# Side-chain changes in a minibinder against a Bifidobacterium DUF4411 protein

The target is a DUF4411 family protein from Bifidobacterium, or possibly one domain of it. The binder is a helical miniprotein of 78 residues.

Target sequence: MTQLPLINPTFLIDANCLIEPYNRYYSPQLALSTPFWRHLHDLVNTGQVAIIDKVRDEVYGHNCPEVDTWLDAVNSILVVCEEEDGIIQAYRTVLNQVANPENGYQPTAVREWGDRSIADPWLIATAKFYGANIVTFEQSQAELDRPWKHPKIPTVASQLEISTESLFTFMQDDGGF

Starting binder: SEELARRAQRVVDEFVELYKKFKHSTDPEKRQRLRAISEEAAAVLREALADPGFSRADKRRMARALMALLTSLARLDQ

The two are predicted to dock like this:
């Protein structure tokens, strides 16, 4: 079945990029926080940033009521990863990357990411499928620390030729904040 | 359903092209062209969303496109 390619995102955002601003930088109770959350909504509403269902589920699990309400407003336009056959195929590629010890991972890495509820491998799969970049606070792991016990988004994404950047870099350089 | 899908993809493709070119323009003619394609694409997508022949995945993709079109129209109204 041919997919309707309509509008593709250029960036995906991980759960901590919603949780950390809420807790540390842009409390919704502060009037100065409104421009941040409003602009992020505009990026999601215009399709430039996508939020996947697995990320929404992680955010809901952190009991951040104002962010939960913010997410509810975009719930109808989330990417539902398992509705897209191309994302499912990319997800298998991501898990195979992490399952292969020649790529630098201990067996614990694929055991951790093999749980279908874990958002990180779905986030990379979705980025691969759309040709999008990932916004994350996670850091790349050092080569000296191989074999890596835990997979991290920037390390695995880099091995799959997917770019990542911090929320602050995104806000400064690409998000039009 | 297939004819409507082709119409939807065509008008959304034209929207994407004009949006890339004109989203920051202050030229009234260019803004009106962006408005016109946004309104046309939104009308086609509303018709498509009402058609029971489309799958859930198709309608989710259409909803994302419709939101982008409505956001473009809201910006042009300021």
């Amino acid at each position: 079945m041919t997919q309707l390619p309509l509008i593709n995102p250029t960036f995906l955002i991980d759960a901590n990029c919603l949780i950390e601003p809420y807790n540390r930088y842009y409390s919704p109770q502060l009037a100065l926080s409104t421009p941040f959350w409003r602009h992020l909504h505009d990026l999601v509403n215009t399709g430039q940033v996508a939020i996947i269902d697995k990320v929404r589920d992680e955010v809901y699990g952190h009991n951040c009521p104002e962010v939960d309400t913010w997410l509810d407003a975009v719930n109808s336009i989330l990417v539902v990863c398992e509705e897209e056959d191309g994302i499912i195929q990319a997800y298998r590629t991501v898990l195979n990357q992490v399952a292969n010890p020649e790529n630098g991972y201990q067996p614990t890495a694929v055991r951790e990411w093999g749980d279908r509820s874990i958002a990180d491998p779905w986030l990379i799969a979705t980025a691969k499928f759309y040709g999008a970049n990932i916004v994350t606070f996670e850091q790349s792991q050092a080569e000296l620390d191989r074999p890596w016990k835990h997979p991290k988004i920037p390390t695995v994404a880099s091995q799959l030729e997917i770019s990542t950047e911090s929320l602050f870099t995104f806000m400064q350089d690409d998000g039009g904040f | 359903s297939e004819e409507l899908a082709r119409r939807a993809q065509r008008v959304v493709d034209e929207f994407v092209e004009l949006y890339k070119k004109f989203k920051h323009s202050t030229d009234p003619e260019k803004r009106q062209r962006l408005r016109a394609i946004s309104e046309e694409a939104a009308a086609v997508l509303r018709e498509a969303l009402a058609d029971p022949g489309f799958s859930r995945a198709d309608k989710r993709r259409m909803a994302r496109a419709l939101m982008a079109l409505l956001t473009s129209l809201a910006r042009l109204d300021q």

The site combines the target's N-terminal loop, including Leu4, Leu6 and Ile7, a helical stretch around Asn45 and Thr46, and a segment running from Ser76 to Glu84. The binder faces it with helices 1 and 3. All structures and outcomes here come from computational predictions of the interface, not from measurement. Each variant alters the running best binder, initially the starting design, and is compared with it.

## 1. p.Ala8Phe/p.Ala68Leu

Binder Ala8, in helix 1, grazes target Leu6. Ala68, in helix 3, lies against target Thr46 and makes a backbone-to-backbone hydrogen bond with Asn45. The variant is predicted to destabilize the complex severely, and no reliable pose emerges. Backbones this close may leave no room for leucine, though the phenylalanine could also be responsible.

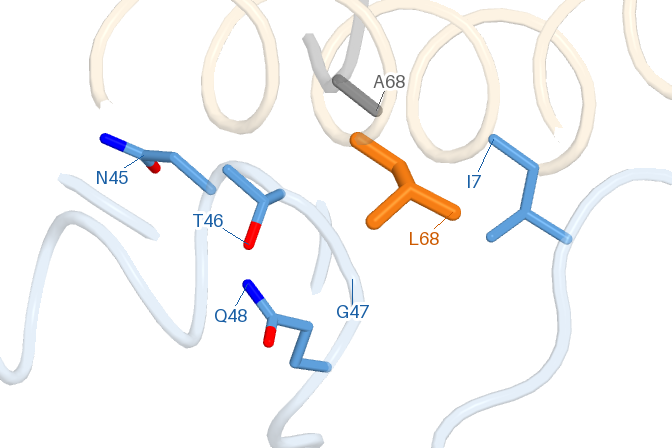
p.Ala68Leu laid onto the earlier pose near target Asn45 and Thr46, with the old side chain gray, the new one orange and target residues blue. These views use one predicted model apiece and draw its polar contacts as dashes; the text counts only contacts that most of the models share.

## 2. p.Ala8Leu/p.Arg61Glu

Ala8 changes alongside Arg61 of helix 3, which rests on target Gln3, hydrogen-bonds to the Leu4 backbone and forms a salt bridge with Glu84. The calculation strongly disfavors the pair and leaves its placement uncertain. Repulsion between the new glutamate and target Glu84 is plausible, but not separable from the effect of Leu8.

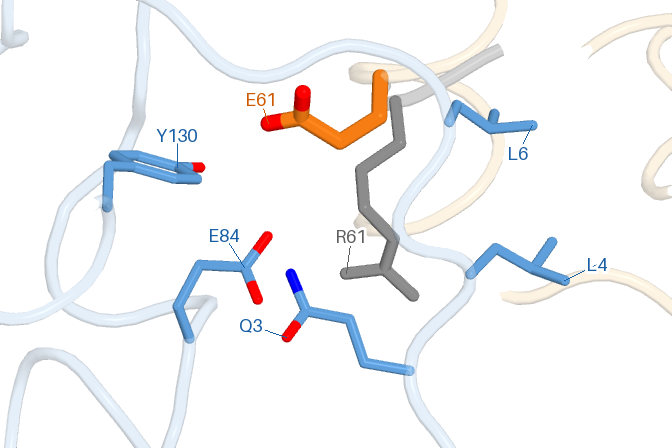
p.Arg61Glu laid onto the earlier pose near target Gln3, Leu4 and Glu84.

## 3. p.Arg64Tyr

Arg64, in helix 3, lies along target Ile77 and hydrogen-bonds to the Leu78 backbone. This single substitution is predicted to weaken binding greatly, with no dependable pose. A rigid ring probably cannot copy arginine's combination of a flexible packing surface and a far-reaching hydrogen-bond donor.

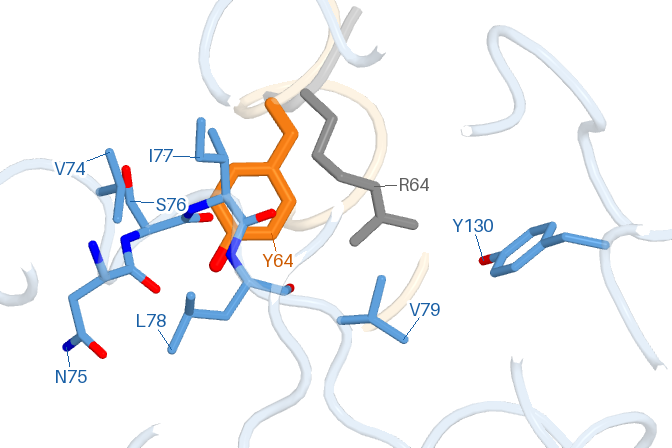
p.Arg64Tyr laid onto the earlier pose near target Ile77 and Leu78.

## 4. p.Ala57Leu

Ala57, early in helix 3, sits against target Glu83. The variant is predicted to bind worse. Leucine contacts target Glu84 instead, and binder Arg75 gains contact with Asp42. A larger hydrophobic group may be poorly suited to this acidic edge.

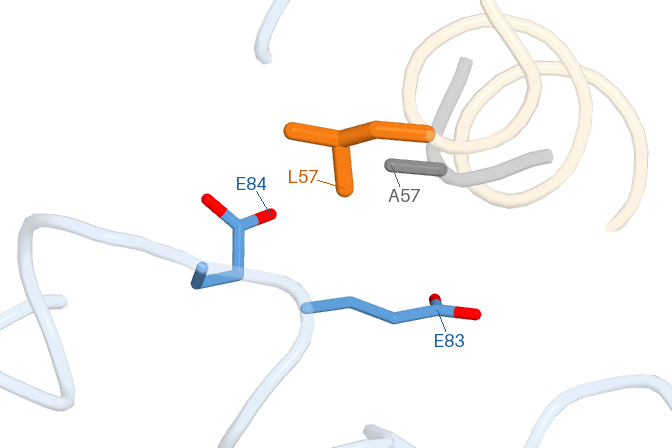
p.Ala57Leu beside target Glu83 and Glu84.

## 5. p.Arg60Tyr/p.Arg61Gln/p.Arg64Lys

Arg60, in helix 3, rests on target Val80 and pairs with Glu83, while Arg61 pairs with Glu84 and Arg64 holds the Leu78 backbone. Replacing all three is predicted to be highly damaging, and the binder cannot be placed with confidence. Losing the positive charges at 60 and 61 together is a likely contributor.

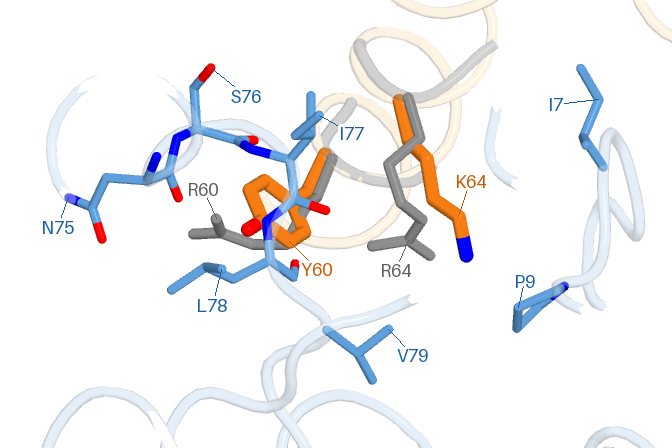
p.Arg64Lys and p.Arg60Tyr laid onto the earlier pose near target Ser76, Ile77 and Leu78.

## 6. p.Arg61Gln

Here only Arg61 changes, the residue linking target Gln3, Leu4 and Glu84. The calculation disfavors the substitution. Glutamine still hydrogen-bonds to Glu84, but the salt bridge and the contacts with Gln3 and Leu4 disappear. Both arginine's charge and its reach appear to matter.

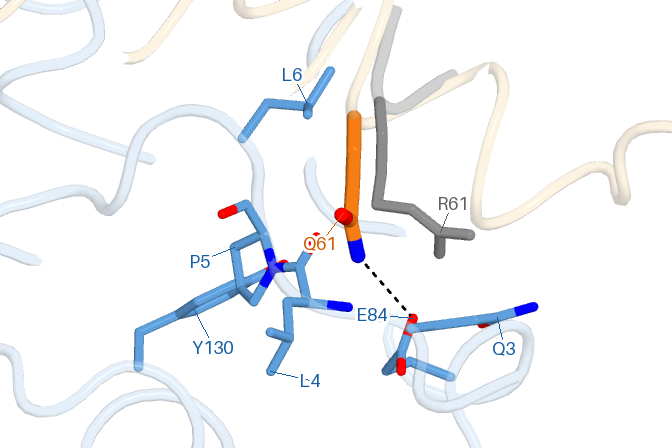
p.Arg61Gln among target Gln3, Leu4 and Glu84.

## 7. p.Tyr19Trp/p.Arg64Glu/p.Ala68Gly

Tyr19, in helix 1, brushes target Thr46 and Gln48, Arg64 lies on Ile77, and Ala68 lies on Thr46. The combination is predicted to bind much worse and yields no trustworthy pose. Glutamate cannot donate arginine's hydrogen bond, and glycine tends to loosen a helix, but no one substitution can be blamed.

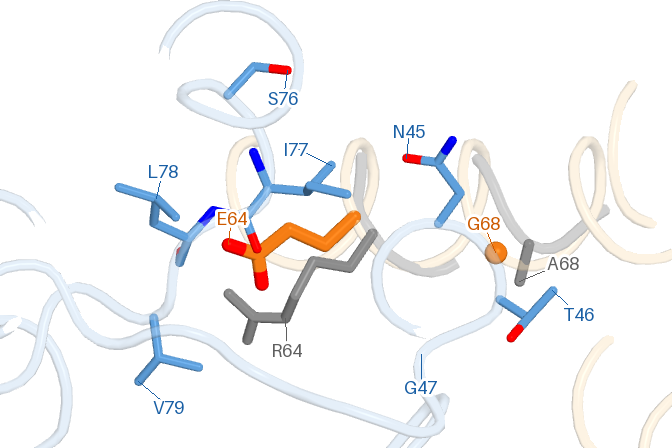
p.Arg64Glu and p.Ala68Gly laid onto the earlier pose near target Asn45, Thr46, Ile77 and Leu78.

## 8. p.Arg60Ile

Arg60 contacts target Val80 and forms a salt bridge with Glu83. Isoleucine here is predicted to destabilize the complex sharply, leaving the pose unresolved. A short, branched, uncharged side chain presumably leaves Glu83 without an important partner.

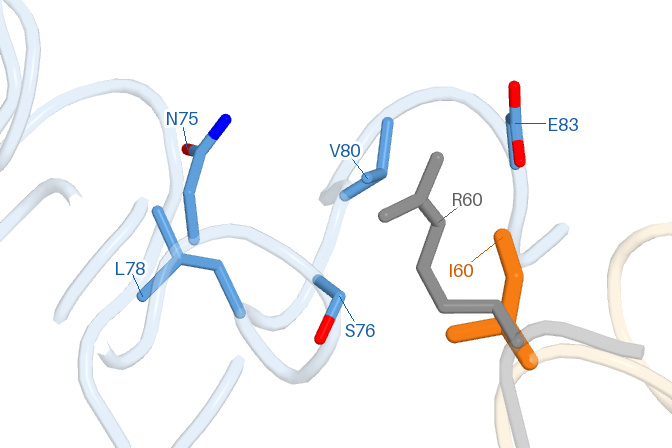
p.Arg60Ile near target Leu78, Val80 and Glu83.

## 9. p.Val12Ile/p.Arg56Glu/p.Ala65Gly

Val12 of helix 1 and Ala65 of helix 3 both nestle against target Leu6 and Ile7, while Arg56, early in helix 3, pairs with Glu83. The variant is predicted to weaken binding. The pose shifts: Ile12 meets target Pro5, Gly65 only grazes Ile7, and Glu56 hardly reaches Glu83. Disturbed hydrophobic packing is a reasonable explanation, although the substitutions are not separated.

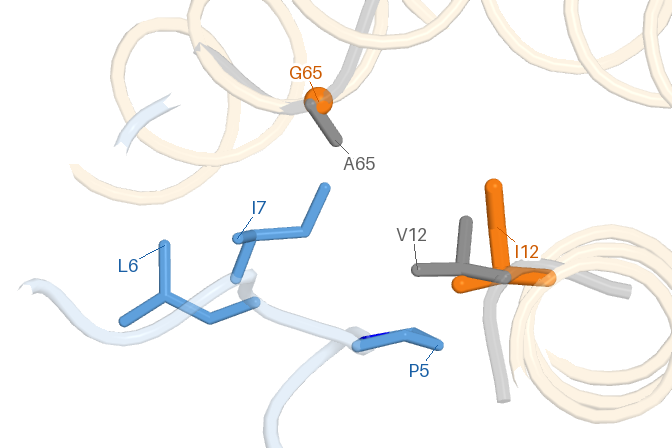
p.Val12Ile and p.Ala65Gly beside target Pro5, Leu6 and Ile7.

## 10. p.Tyr19Phe

Tyr19 makes only glancing contact with target Thr46 and Gln48. Removing its hydroxyl is predicted to be tolerated, with essentially no change. Phenylalanine keeps the same light contacts, suggesting that the hydroxyl does little in this pose. The running best keeps tyrosine and is still the starting design.

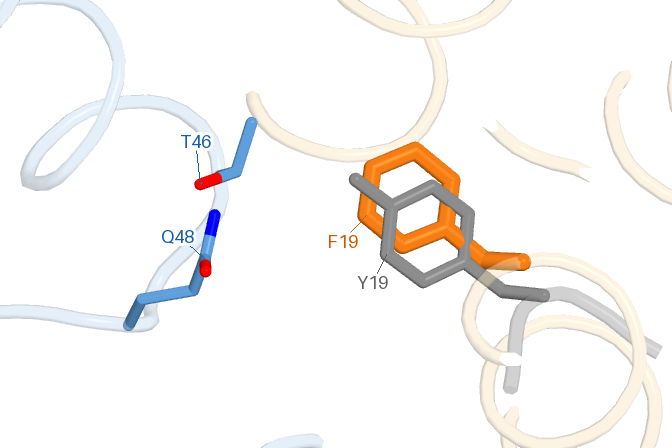
p.Tyr19Phe near target Thr46 and Gln48.

## 11. p.Val12Phe/p.Arg56Lys/p.Ala63Val

Val12 sits against target Leu6 and Ile7, Arg56 pairs with Glu83, and Ala63 of helix 3 skims Ser76 and Ile77. The calculation disfavors this set and finds no convincing pose. Phenylalanine may crowd the space valine fills, but the other substitutions could contribute.

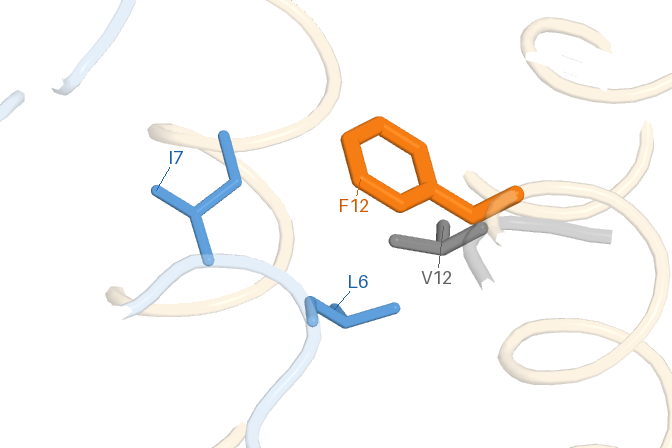
p.Val12Phe beside target Leu6 and Ile7.

## 12. p.Val16Met/p.Ala63Met/p.Met67Arg

Val16, in helix 1, contacts target Ile7. In helix 3, Ala63 skims target Ser76 and Ile77, and Met67 lies across Asn45 and Ile77. The variant is predicted to strengthen binding and becomes the running best.

Met16 and Met63 keep their predecessors' contacts. Arg67 preserves methionine's packing and adds hydrogen bonds to target Asn45 and Ser76. A long side chain with a polar tip plausibly suits this mixed surface, though the gain belongs to the three substitutions together.

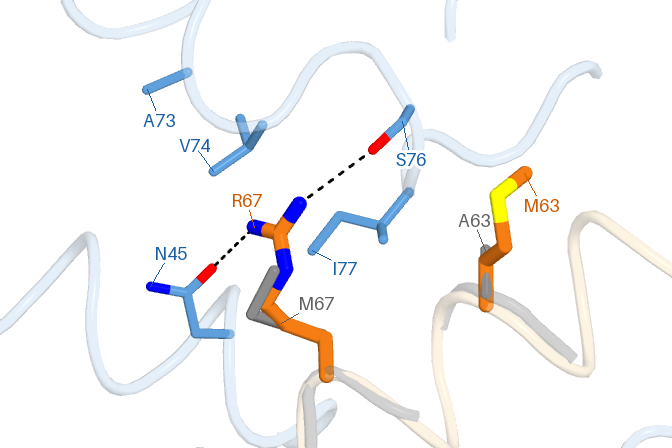
p.Met67Arg and p.Ala63Met near target Asn45, Ser76 and Ile77.

## 13. p.Arg56Glu/p.Met63Gln

In the running best, Arg56 leans on target Glu83 without a salt bridge, and Met63 lightly touches Ser76 and Ile77. The calculation favors this pair, which is carried forward.

Both new residues make only marginal contact. Elsewhere, binder Gln9, Tyr19 and Arg60 gain packing on target Pro5, Thr46 and Glu83, respectively. Arg60 loses hydrogen bonds to the Asn75 and Ser76 backbones, and Arg64 loses its bond to Tyr130. This exchange does not clearly explain the gain, but it suggests that position 56 need not be positive.

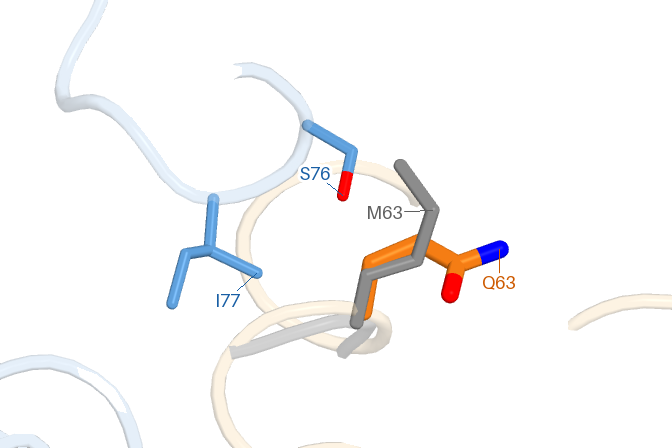
p.Met63Gln near target Ser76 and Ile77.

## 14. p.Arg60Ser/p.Ala65Leu/p.Arg75His

Arg60 contacts target Val80 and pairs with Glu83, Ala65 fits against Leu6 and Ile7, and Arg75, late in helix 3, grazes Asp42 and Thr46. The variant is predicted to be very damaging and has no reliable pose. Losing the salt bridge and crowding Leu6 and Ile7 are both possible causes.

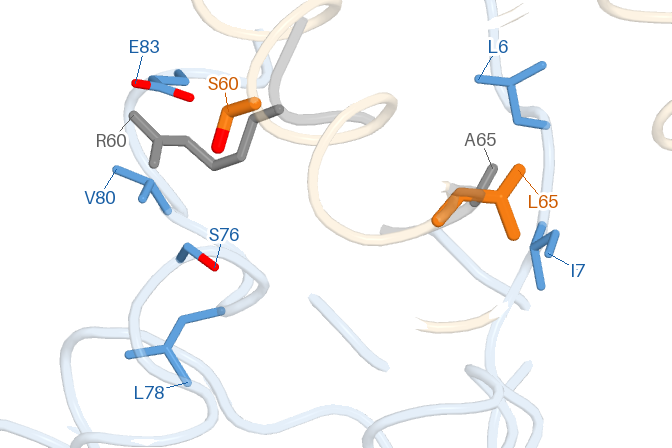
p.Arg60Ser and p.Ala65Leu laid onto the earlier pose near target Leu6, Ile7, Val80 and Glu83.

## 15. p.Arg60Ile

This substitution returns in the updated binder, where Arg60 still engages target Val80 and Glu83. It is predicted to bind far worse. Isoleucine only skims target Leu78, Val80 and Glu83, and a regained hydrogen bond from binder Arg64 to Tyr130 does not compensate. The same result in two backgrounds supports a need for length and positive charge here.

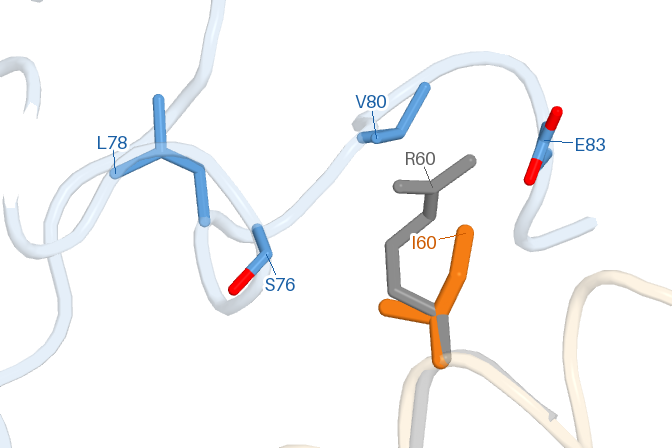
p.Arg60Ile near target Leu78, Val80 and Glu83.

## 16. p.Ala8Lys/p.Glu56Lys/p.Met62Glu

Ala8 grazes target Leu6, Glu56 grazes Glu83, and Met62 of helix 3 rests on Leu6. The calculation strongly disfavors the combination and cannot settle on a pose. Charges at 8 and 62 would sit beside a hydrophobic side chain, which probably carries a cost in lost hydration.

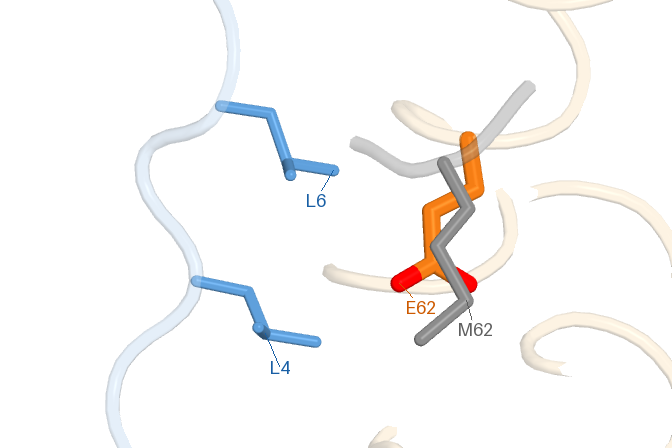
p.Met62Glu laid onto the earlier pose near target Leu4 and Leu6.

## 17. p.Ala57Gln/p.Ala65Ile/p.Arg67Pro

Ala57 brushes target Glu83 and Glu84, and Ala65 meets Leu6 and Ile7. Arg67 lies on Ile77 and hydrogen-bonds to target Asn45, Ser76 and the Ala73 backbone. The variant is predicted to weaken binding drastically, with no credible pose. Proline cannot supply those bonds and isoleucine may be too bulky at 65, but their shares are unknown.

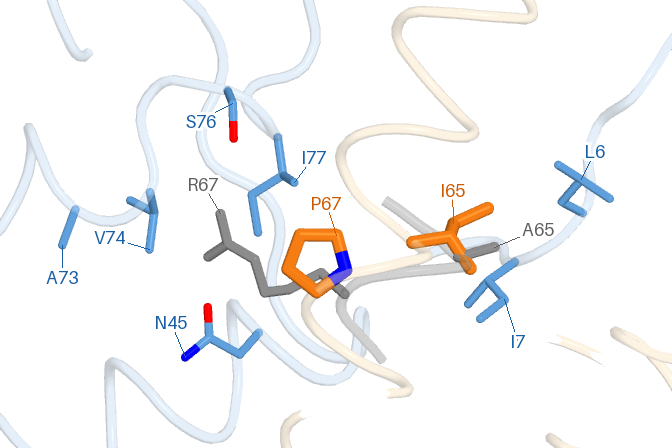
p.Arg67Pro and p.Ala65Ile laid onto the earlier pose near target Leu6, Ile7, Asn45 and Ser76.

## 18. p.Leu69Pro

Leu69, in helix 3, has no consistent contact with the target. Proline here is predicted to stabilize the complex, and the variant becomes the running best.

Pro69 has no steady contact either. Binder Met16 gains packing on target Gln48, and Tyr19 now rests against and hydrogen-bonds to Asp42. Arg60 loses Val80, and Arg64 loses its bond to the Leu78 backbone. Proline usually disrupts helices, so it may act by adjusting the binder's shape, but the contacts do not establish why this helps.

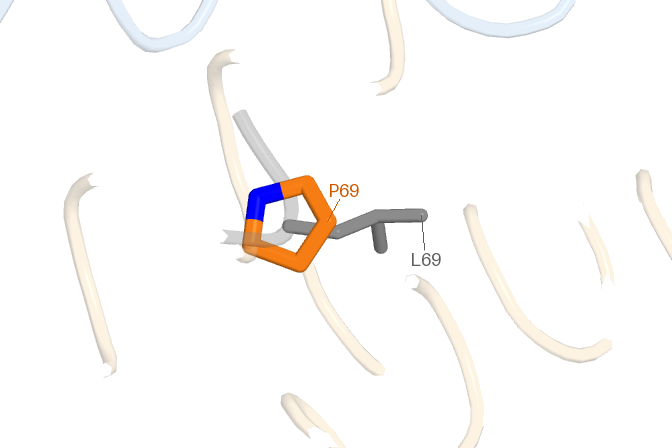
p.Leu69Pro, with no target residue close enough to be drawn.

## The final design and the target's preferences

The best design overall carries p.Val16Met/p.Arg56Glu/p.Ala63Gln/p.Met67Arg/p.Leu69Pro. It is predicted to bind far better than the starting design, and its interface is modelled with confidence.

Final binder: SEELARRAQRVVDEFMELYKKFKHSTDPEKRQRLRAISEEAAAVLREALADPGFSEADKRRMQRALRAPLTSLARLDQ

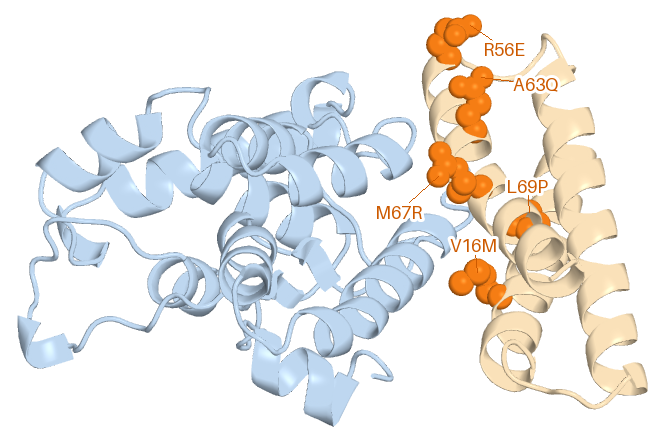
The whole final complex, with the target pale blue, the binder pale orange and side chains that differ from the start as orange spheres.

Around target Leu4, Leu6 and Ile7, the predictions favor closely fitted hydrophobic side chains, supplied by binder Val12, Met16, Met62 and Ala65, with Gln9 hydrogen-bonding to the Leu6 backbone. Ala68 allows a close approach to target Asn45 and Thr46. Variants that enlarge positions 8, 12, 65 or 68, put glycine at 65 or 68, or place charge beside Leu6 are all disfavored, although each also carries other substitutions.

The clearest preferences are for arginine at binder positions 60 and 61, facing target Glu83 and Glu84, and at 64, along Ile77. Single replacements of each are predicted to weaken binding, as is leucine at 57. Arg67 appears well suited to target Asn45 and Ser76, while binder Tyr19, Lys23 and Arg75 meet Asp42 in the final model. Peripheral positions 56 and 63 accept polar residues, and the benefit of Pro69 is best treated as specific to this design.

Overall, the predictions favor snug nonpolar packing on the target's N-terminal loop and long, positive side chains along its polar and acidic edge, while avoiding extra bulk at the tight contacts and loss of the arginines at 60, 61 and 64.